# Reading a minibinder's interface with a DUF1816 protein

A phenylalanine on a loop of the target lay in the middle of this site, with several binder side chains gathered around it. The target was a DUF1816 domain-containing protein from an unclassified Pseudanabaena, and its partner was an 88-residue minibinder. Every structure and outcome here was computed, and none was measured in an experiment.

Target sequence: MGLENPNEHRSDRFNCPQWWIELFTAKPFCLYYFGAFQTFQEARILKQGFKQDLLDEGASIVCLTIKYCSPNQVTIPCSELTSQEFERLLSEVSDN

Starting binder: SDETVEEVRERYLRVLDELSKNVAESYRELLRNALLSEEAKDILARLGKLKFDPEEVIVVMIFSAQLGYSGEKILATISKIVEISEAQ

Backbone model:
């Protein structure tokens, strides 16, 4: 699924770390970033809505993390993940 | 779904063959043996029932093998993902 809603402050958002919800799903296997949020608490309050949206689409939520970061891409299909990103995500699954 | 475990296994083996053409033979053999194992039987049945896309699952398995996972660890990882999906 492609997002057609670019940031109104596109360069500022991707150049500066902010709080983001990172969601790794199955069906499809995909990494999503929802944000940006100015505070951790704002992300924490809104995370359940984003999680439920993906569940409603039929995806499974493998892991959810609130991160202070600057993602270059907000929807990353599994085939586009780097080996390092993929190893990190799989270790979270494998470690229970 | 009325799909048998053997039908799901055959579909996954076919997809492995298609997606692993440029993957080293040792990884292809490891993944083939994992899919043919008795341990995979329950996992495959559940993957079929849950309507997982075989192409995506096989991609995850190929990446896991290339990261050095054993066949057993690969199946355990997929089993955990299946458990999460079932709980949701």
């Amino acid at each position: 699924m492609g997002l057609e809603n670019p940031n109104e402050h596109r360069s500022d958002r991707f150049n500066c770390p902010q709080w983001w919800i990172e969601l790794f799903t199955a069906k499809p296997f995909c990494l999503y970033y929802f944000g940006a949020f100015q505070t951790f608490q704002e992300a924490r309050i809104l995370k359940q809505g984003f999680k439920q949206d993906l569940l409603d689409e039929g995806a499974s939520i493998v892991c959810l993390t609130i991160k202070y970061c600057s993602p270059n891409q907000v929807t990353i299909p599994c085939s586009e993940l780097t080996s390092q990103e993929f190893e990190r995500l799989l270790s979270e699954v494998s470690d229970n | 779904s009325d799909e048998t475990v053997e039908e799901v296994r055959e579909r996954y083996l076919r997809v492995l063959d298609e997606l692993s053409k440029n993957v080293a033979e040792s990884y292809r053999e490891l993944l083939r043996n994992a899919l043919l194992s008795e341990e995979a039987k329950d996992i495959l049945a559940r993957l079929g029932k849950l309507k997982f896309d075989p192409e995506e699952v096989i991609v995850v398995m190929i990446f896991s093998a290339q990261l050095g996972y054993s066949g057993e660890k690969i199946l355990a990882t997929i089993s955990k993902i299946v458990e999460i999906s079932e709980a949701q």

That phenylalanine, target F29, met binder F52, E56, V60 and I81 in the starting model. The binder's fourth helix also reached target F86 and E87, while its fifth lay against target V62, on a strand, and V93, on a helix. Each step tried a substitution on the working design, meaning the best design up to that point.

## 1. V60F

Binder V60, in the fourth helix, rested against target F29 and F86. Relative to the starting design, V60F made a better predicted binder, and it was carried forward. The ring kept both partners and also reached target F24 and L90, so it probably filled a hydrophobic pocket that valine had left partly empty.

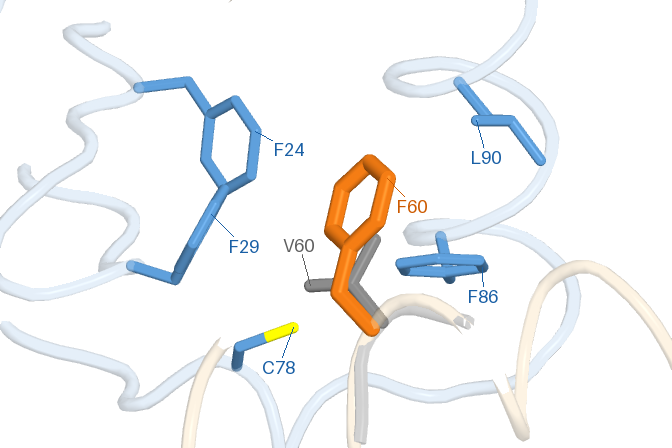
V60F beside target F24, F29, F86 and L90, with the old side chain gray, the new one orange and target residues blue. Throughout, dashed lines are the polar contacts of just the one model drawn; only those that persist from model to model count as bonds in the text.

## 2. K80F

In the fifth helix, binder K80 lay against target V93 and N96 and hydrogen bonded to the backbone of V93, S94 and N96. Carrying K80F, the binder was predicted to attach less firmly, so lysine stayed. Phenylalanine touched only target V93. A bulky nonpolar ring may have been a poor match for the polar backbone at the target's C-terminus.

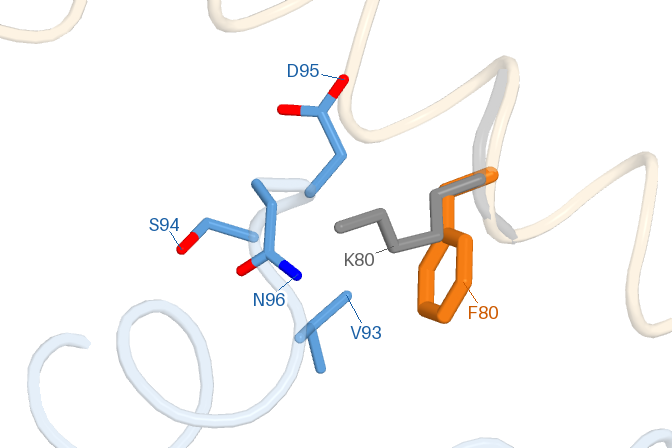
K80F beside target V93, S94, D95 and N96.

## 3. E56D

Binder E56, in the fourth helix, touched target P28 and hydrogen bonded to the backbone of target F29. E56D was expected to leave binding about as it was, and was not adopted. Aspartate kept the bond and touched both residues, while binder F52 lost target F29 and binder F63 gained target C78. The shorter acid apparently still reached the backbone well enough.

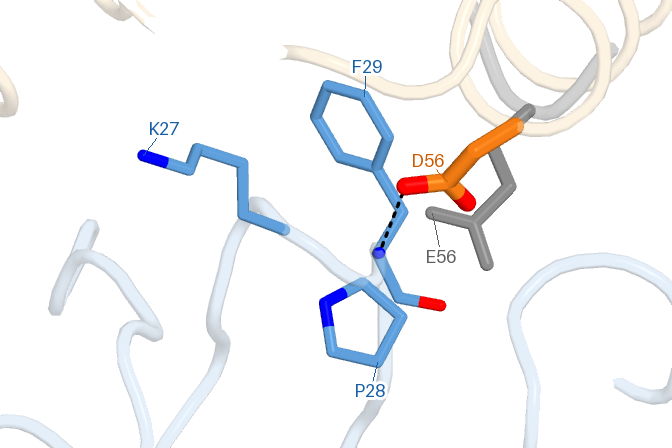
E56D beside target K27, P28 and F29.

## 4. E56R

E56R reversed the charge of the same glutamate, facing target P28 and the F29 backbone. Against the working design, it made a far poorer predicted binder and was dropped. Arginine still touched P28, and binder L67 gained target S83, but the hydrogen bond was gone. The likely reason was that either acid can accept a bond from a backbone NH, whereas arginine's side chain cannot.

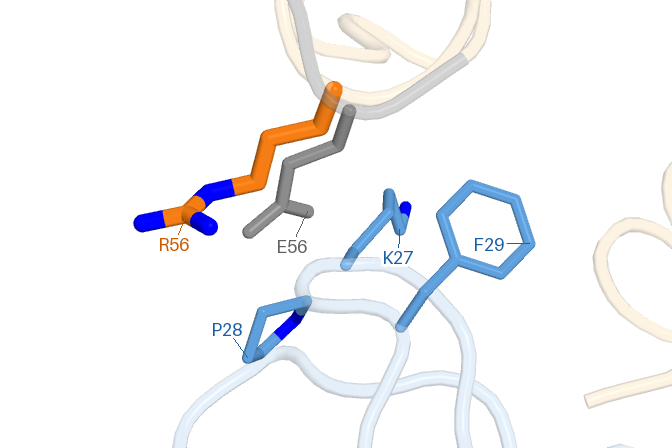
E56R with target K27, P28 and F29.

## 5. F52Y

From a binder loop, F52 nestled against target A26, K27 and F29. With F52Y, the binder was modelled as attaching about equally firmly, and phenylalanine was retained. Tyrosine met the same residues, suggesting that the ring did the work and the added hydroxyl was simply accommodated.

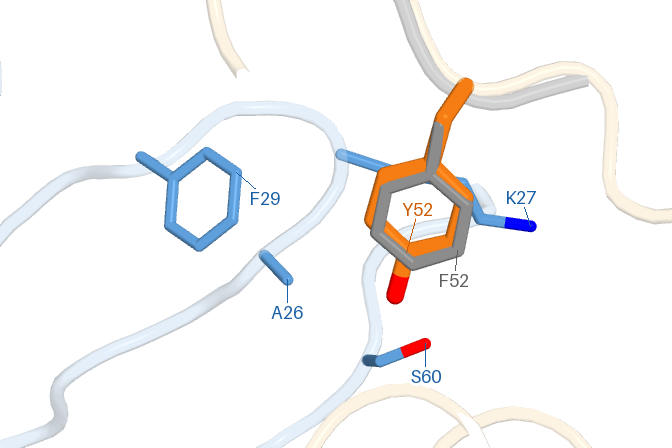
F52Y beside target A26, K27, F29 and S60.

## 6. F60P

Binder F60 sat among target F24, F29, F86 and L90. F60P was expected to weaken binding greatly and was discarded. Proline touched target F29, C78 and F86 but fell short of F24 and L90. Besides leaving space unfilled, it may have strained the fourth helix, since proline lacks the NH needed for helical hydrogen bonding.

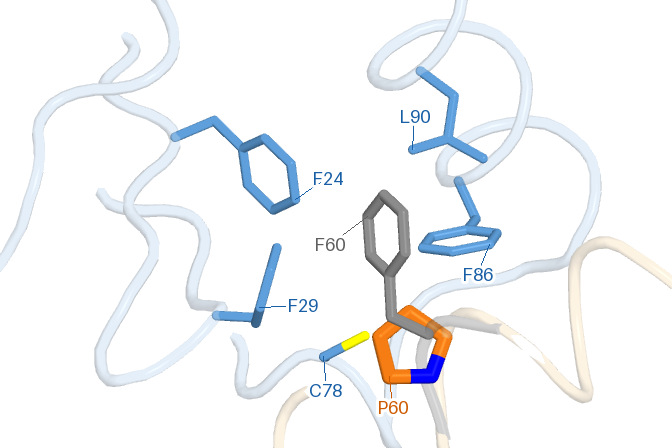
F60P among target F24, F29, C78, F86 and L90.

## 7. F60Q

F60Q put an amide where the binder's ring had met target F24, F29, F86 and L90. The result was a much poorer predicted binder than the working design, which stood. Like proline, glutamine contacted target F29, C78 and F86 and missed F24 and L90; elsewhere, binder L67 gained target S83. Glutamine suits helices, so lost packing and a polar group in oily surroundings were the likelier causes.

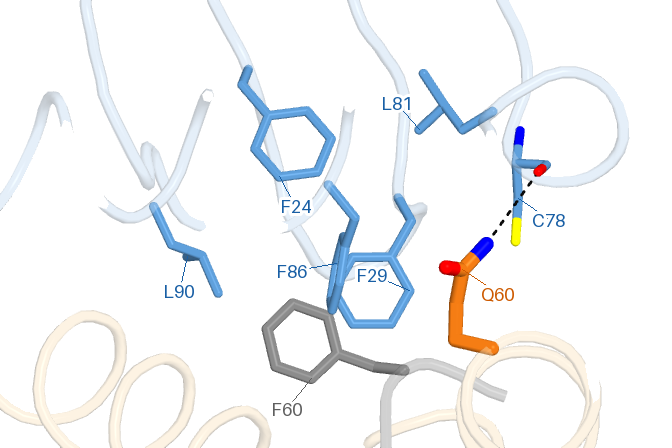
F60Q among target F24, F29, C78, L81, F86 and L90.

## 8. F52K

Back in the binder loop, F52K replaced the ring lying against target A26, K27 and F29. This binder was predicted to attach far less firmly and was set aside. It could not be placed reliably on the target, leaving no new contacts to interpret. Since tyrosine had been tolerated, a flexible, charged chain was probably no substitute for a flat aromatic face.

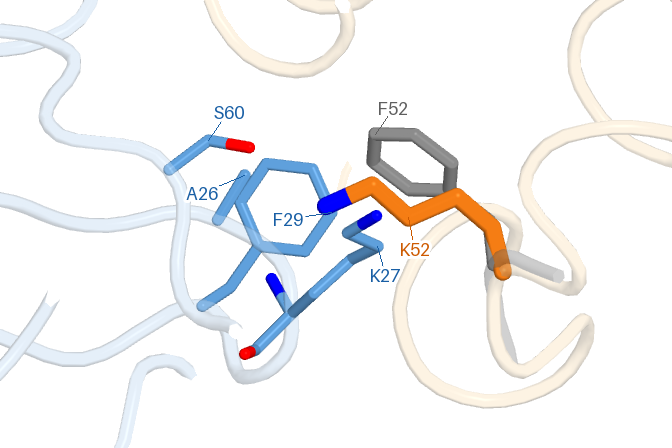
F52K, laid onto the earlier design's pose, beside target A26, K27, F29 and S60.

## 9. I81L

Binder I81, in the fifth helix, bridged target F29, V62 and V93. I81L was expected to weaken binding, so isoleucine stayed. Leucine kept F29 and V93 but lost V62. Binder F60 also traded target F24 for L89, and binder K80 stopped packing against target V93 and N96, although binder I84 gained target N96 and binder S85 bonded to target K27. Moving the side chain's branch point seemed to unsettle the surrounding fit.

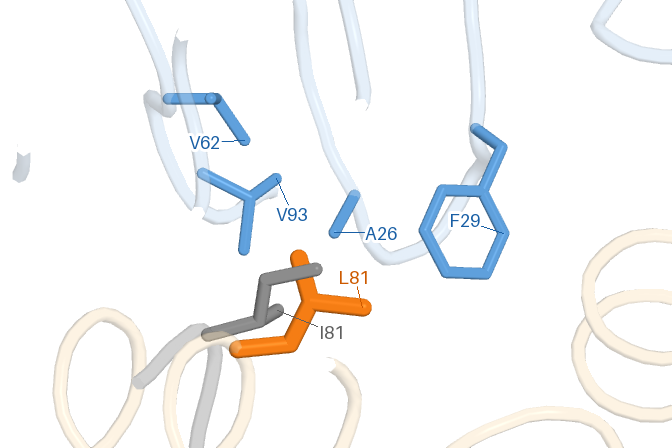
I81L beside target A26, F29, V62 and V93.

## 10. F60D

F60D exchanged the binder ring surrounded by target F24, F29, F86 and L90 for a short acid. Relative to the working design, it made a far poorer predicted binder and was rejected. The modelling gave no dependable arrangement of the complex. Burying a carboxylate among hydrophobic side chains would presumably have stripped away its water with little in return.

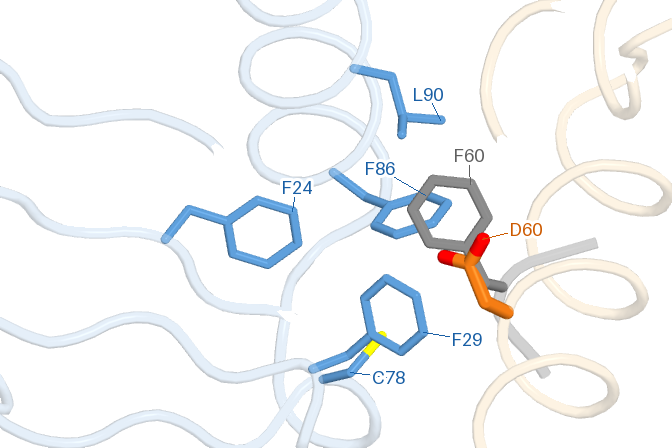
F60D with target F24, F29, C78, F86 and L90.

## 11. F60R

F60R brought a long, positively charged side chain to the same spot, where phenylalanine touched target F24, F29, F86 and L90. Carrying it, the binder was predicted to hold much less firmly, and F60 remained. Again the placement on the target was uncertain. Together with aspartate and glutamine, arginine suggested that the pocket needed nonpolar bulk and that length alone would not serve.

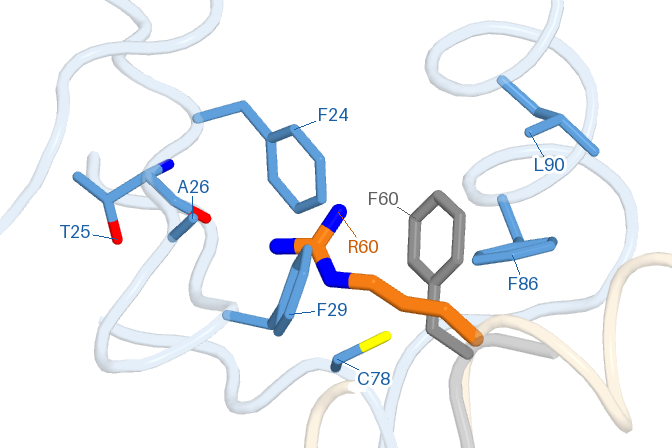
F60R, laid onto the earlier design's pose, with target residues including F24, F29, F86 and L90.

## 12. K51S

Binder K51, in the loop beside F52, only grazed target K27. K51S was expected to leave binding essentially unchanged and was not kept. Serine brushed K27 just as lightly. Neither side chain appeared to contribute much, even next door to a sensitive position.

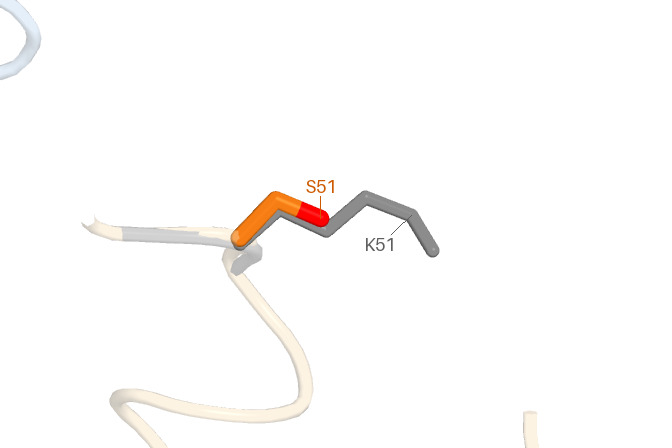
K51S, with no target residue near enough to be drawn.

## 13. I81P

I81P placed proline in the binder's fifth helix, where isoleucine touched target F29, V62 and V93. It made a far poorer predicted binder than the working design and went no further. Proline kept those same neighbours, so the local contacts did not explain the loss. Farther off, binder E56 lost its bond to the target F29 backbone, and binder L67 gained target S83. A distorted helix may have shifted how the binder sat.

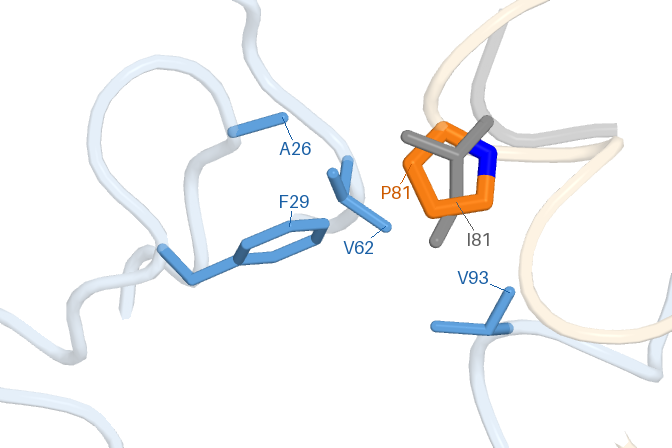
I81P with target A26, F29, V62 and V93.

## 14. F63K

Binder F63, in the fourth helix, leaned on target S79 and F86. With F63K, the binder was predicted to attach more firmly, and the working design became V60F+F63K. Lysine lay against target C78 and F86 and hydrogen bonded to the backbone of target L81, while binder Q88 lost contact with target S60. Its hydrocarbon stem probably preserved useful packing while its amine satisfied a carbonyl, something the ring could not do.

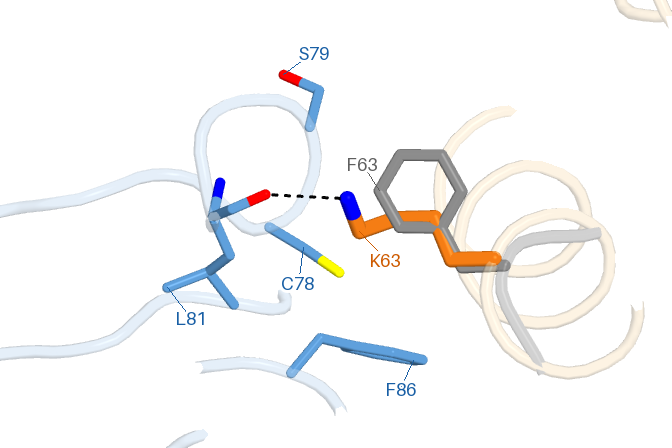
F63K beside target C78, S79, L81 and F86.

## 15. L50V

In the third helix, binder L50 hydrogen bonded to target K27 through its own backbone. L50V was expected to leave binding much the same, and leucine stayed. Valine kept that bond and added packing against K27, to which binder S85 also bonded. The exchange was probably tolerated because a main-chain bond depends little on the side chain.

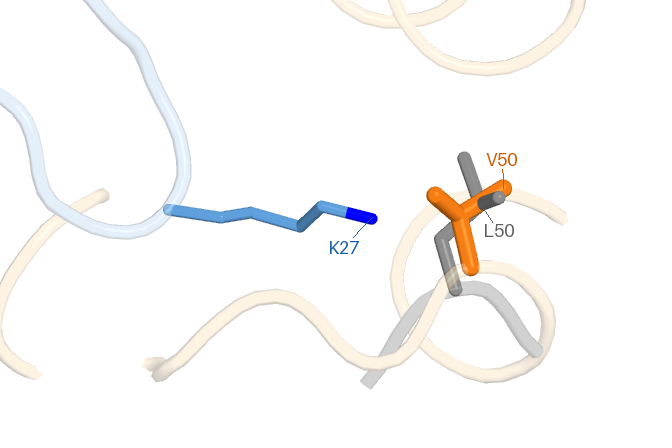
L50V beside target K27.

## 16. L67I

Binder L67, farther along the fourth helix, touched target F86 and E87. Relative to the working design, L67I made a roughly equivalent predicted binder and was not adopted. Isoleucine kept both contacts and added target S83, while binder K63 gained packing against target L81. Either aliphatic shape seemed adequate here, and the extra contacts brought no clear benefit.

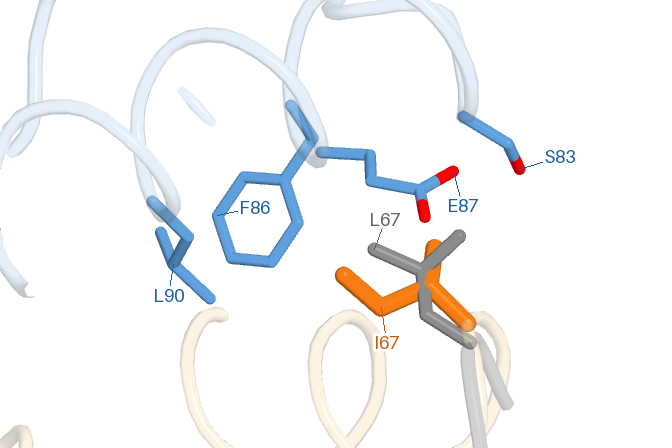
L67I beside target S83, F86, E87 and L90.

## 17. K80S

Binder K80 now lay against target V93 and N96 and bonded to the N96 backbone. Carrying K80S, the binder was predicted to attach about as firmly, and the working design kept lysine. Serine made only glancing contact with V93, so the lysine's interactions appeared dispensable. The earlier penalty for K80F was therefore more plausibly due to the ring itself than to lost hydrogen bonds, although that step had preceded F63K.

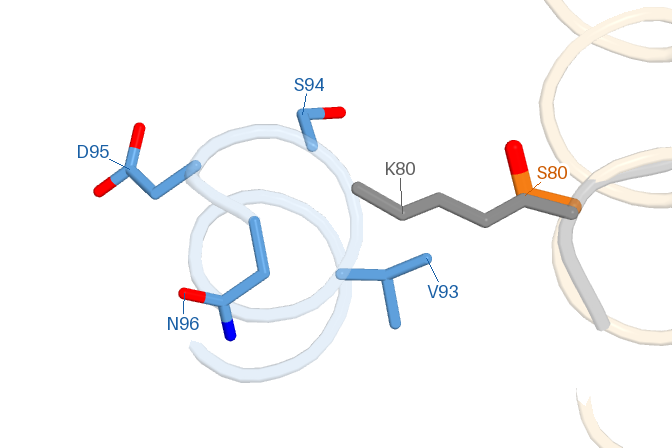
K80S with target V93, S94, D95 and N96.

## 18. K63G

Binder K63 ran along target C78 and F86 and bonded to the target L81 backbone. K63G was expected to weaken binding, and lysine was retained. Glycine lost the bond and scarcely reached F86. Binder V59 and F60 picked up target C78, and F60 exchanged target F24 for L89, while binder F52 lost target A26 and binder K80 lost its packing on target N96. Removing the side chain probably cost both its own interactions and some of its neighbours' fit.

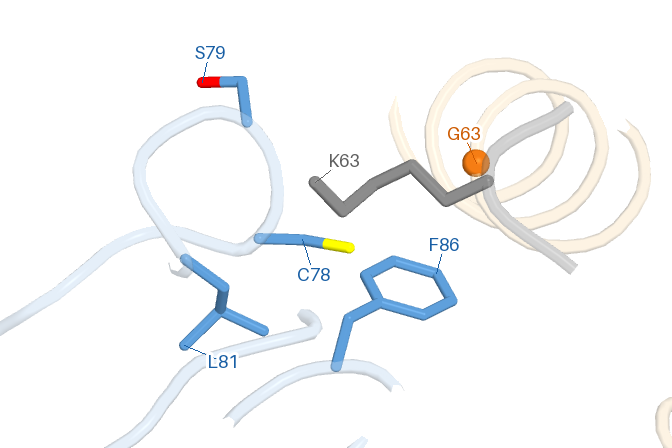
K63G with target C78, S79, L81 and F86.

## The resulting design

The best design overall was V60F+F63K. It was predicted to bind better than the starting design, and its interface was modelled with confidence. Each substitution had improved the prediction in a step of its own.

Final binder: SDETVEEVRERYLRVLDELSKNVAESYRELLRNALLSEEAKDILARLGKLKFDPEEVIVFMIKSAQLGYSGEKILATISKIVEISEAQ

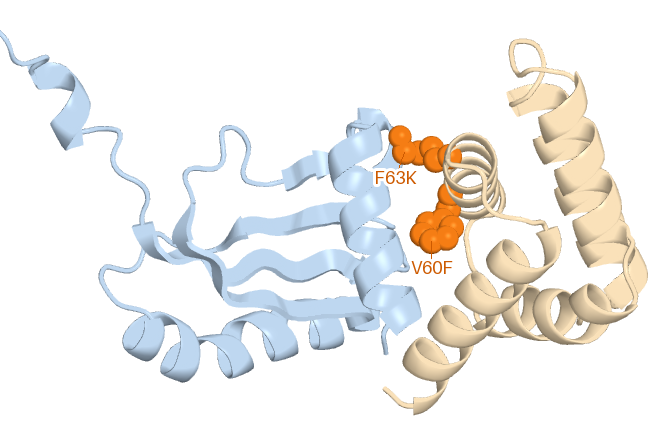
The whole final complex, with the target pale blue, the binder pale orange and the side chains of V60F+F63K as orange spheres.

## What this target wants from a binder

The predictions favored a hydrophobic core around target F29, carried by binder positions 52, 60 and 81. Position 60 did best with phenylalanine, large enough to reach target F24 and L90 as well as F29 and F86. Position 52 accepted either phenylalanine or tyrosine against the target loop. Position 81 preferred isoleucine, between target F29 and V62, even over its isomer leucine.

Around that core, the predictions favored side chains that could hydrogen bond to the target's backbone: glutamate or aspartate at binder position 56 for target F29, and lysine at position 63 for target L81. There was more freedom at binder positions 50 and 67, which tolerated conservative aliphatic exchanges, and at 51 and 80, which tolerated serine.

The binder substitutions to avoid, on these predictions, were above all polar or charged residues at 60, lysine at 52, arginine at 56, and proline at helical positions 60 and 81. Phenylalanine at 80, leucine at 81 and glycine in place of lysine at 63 carried smaller but clear predicted costs.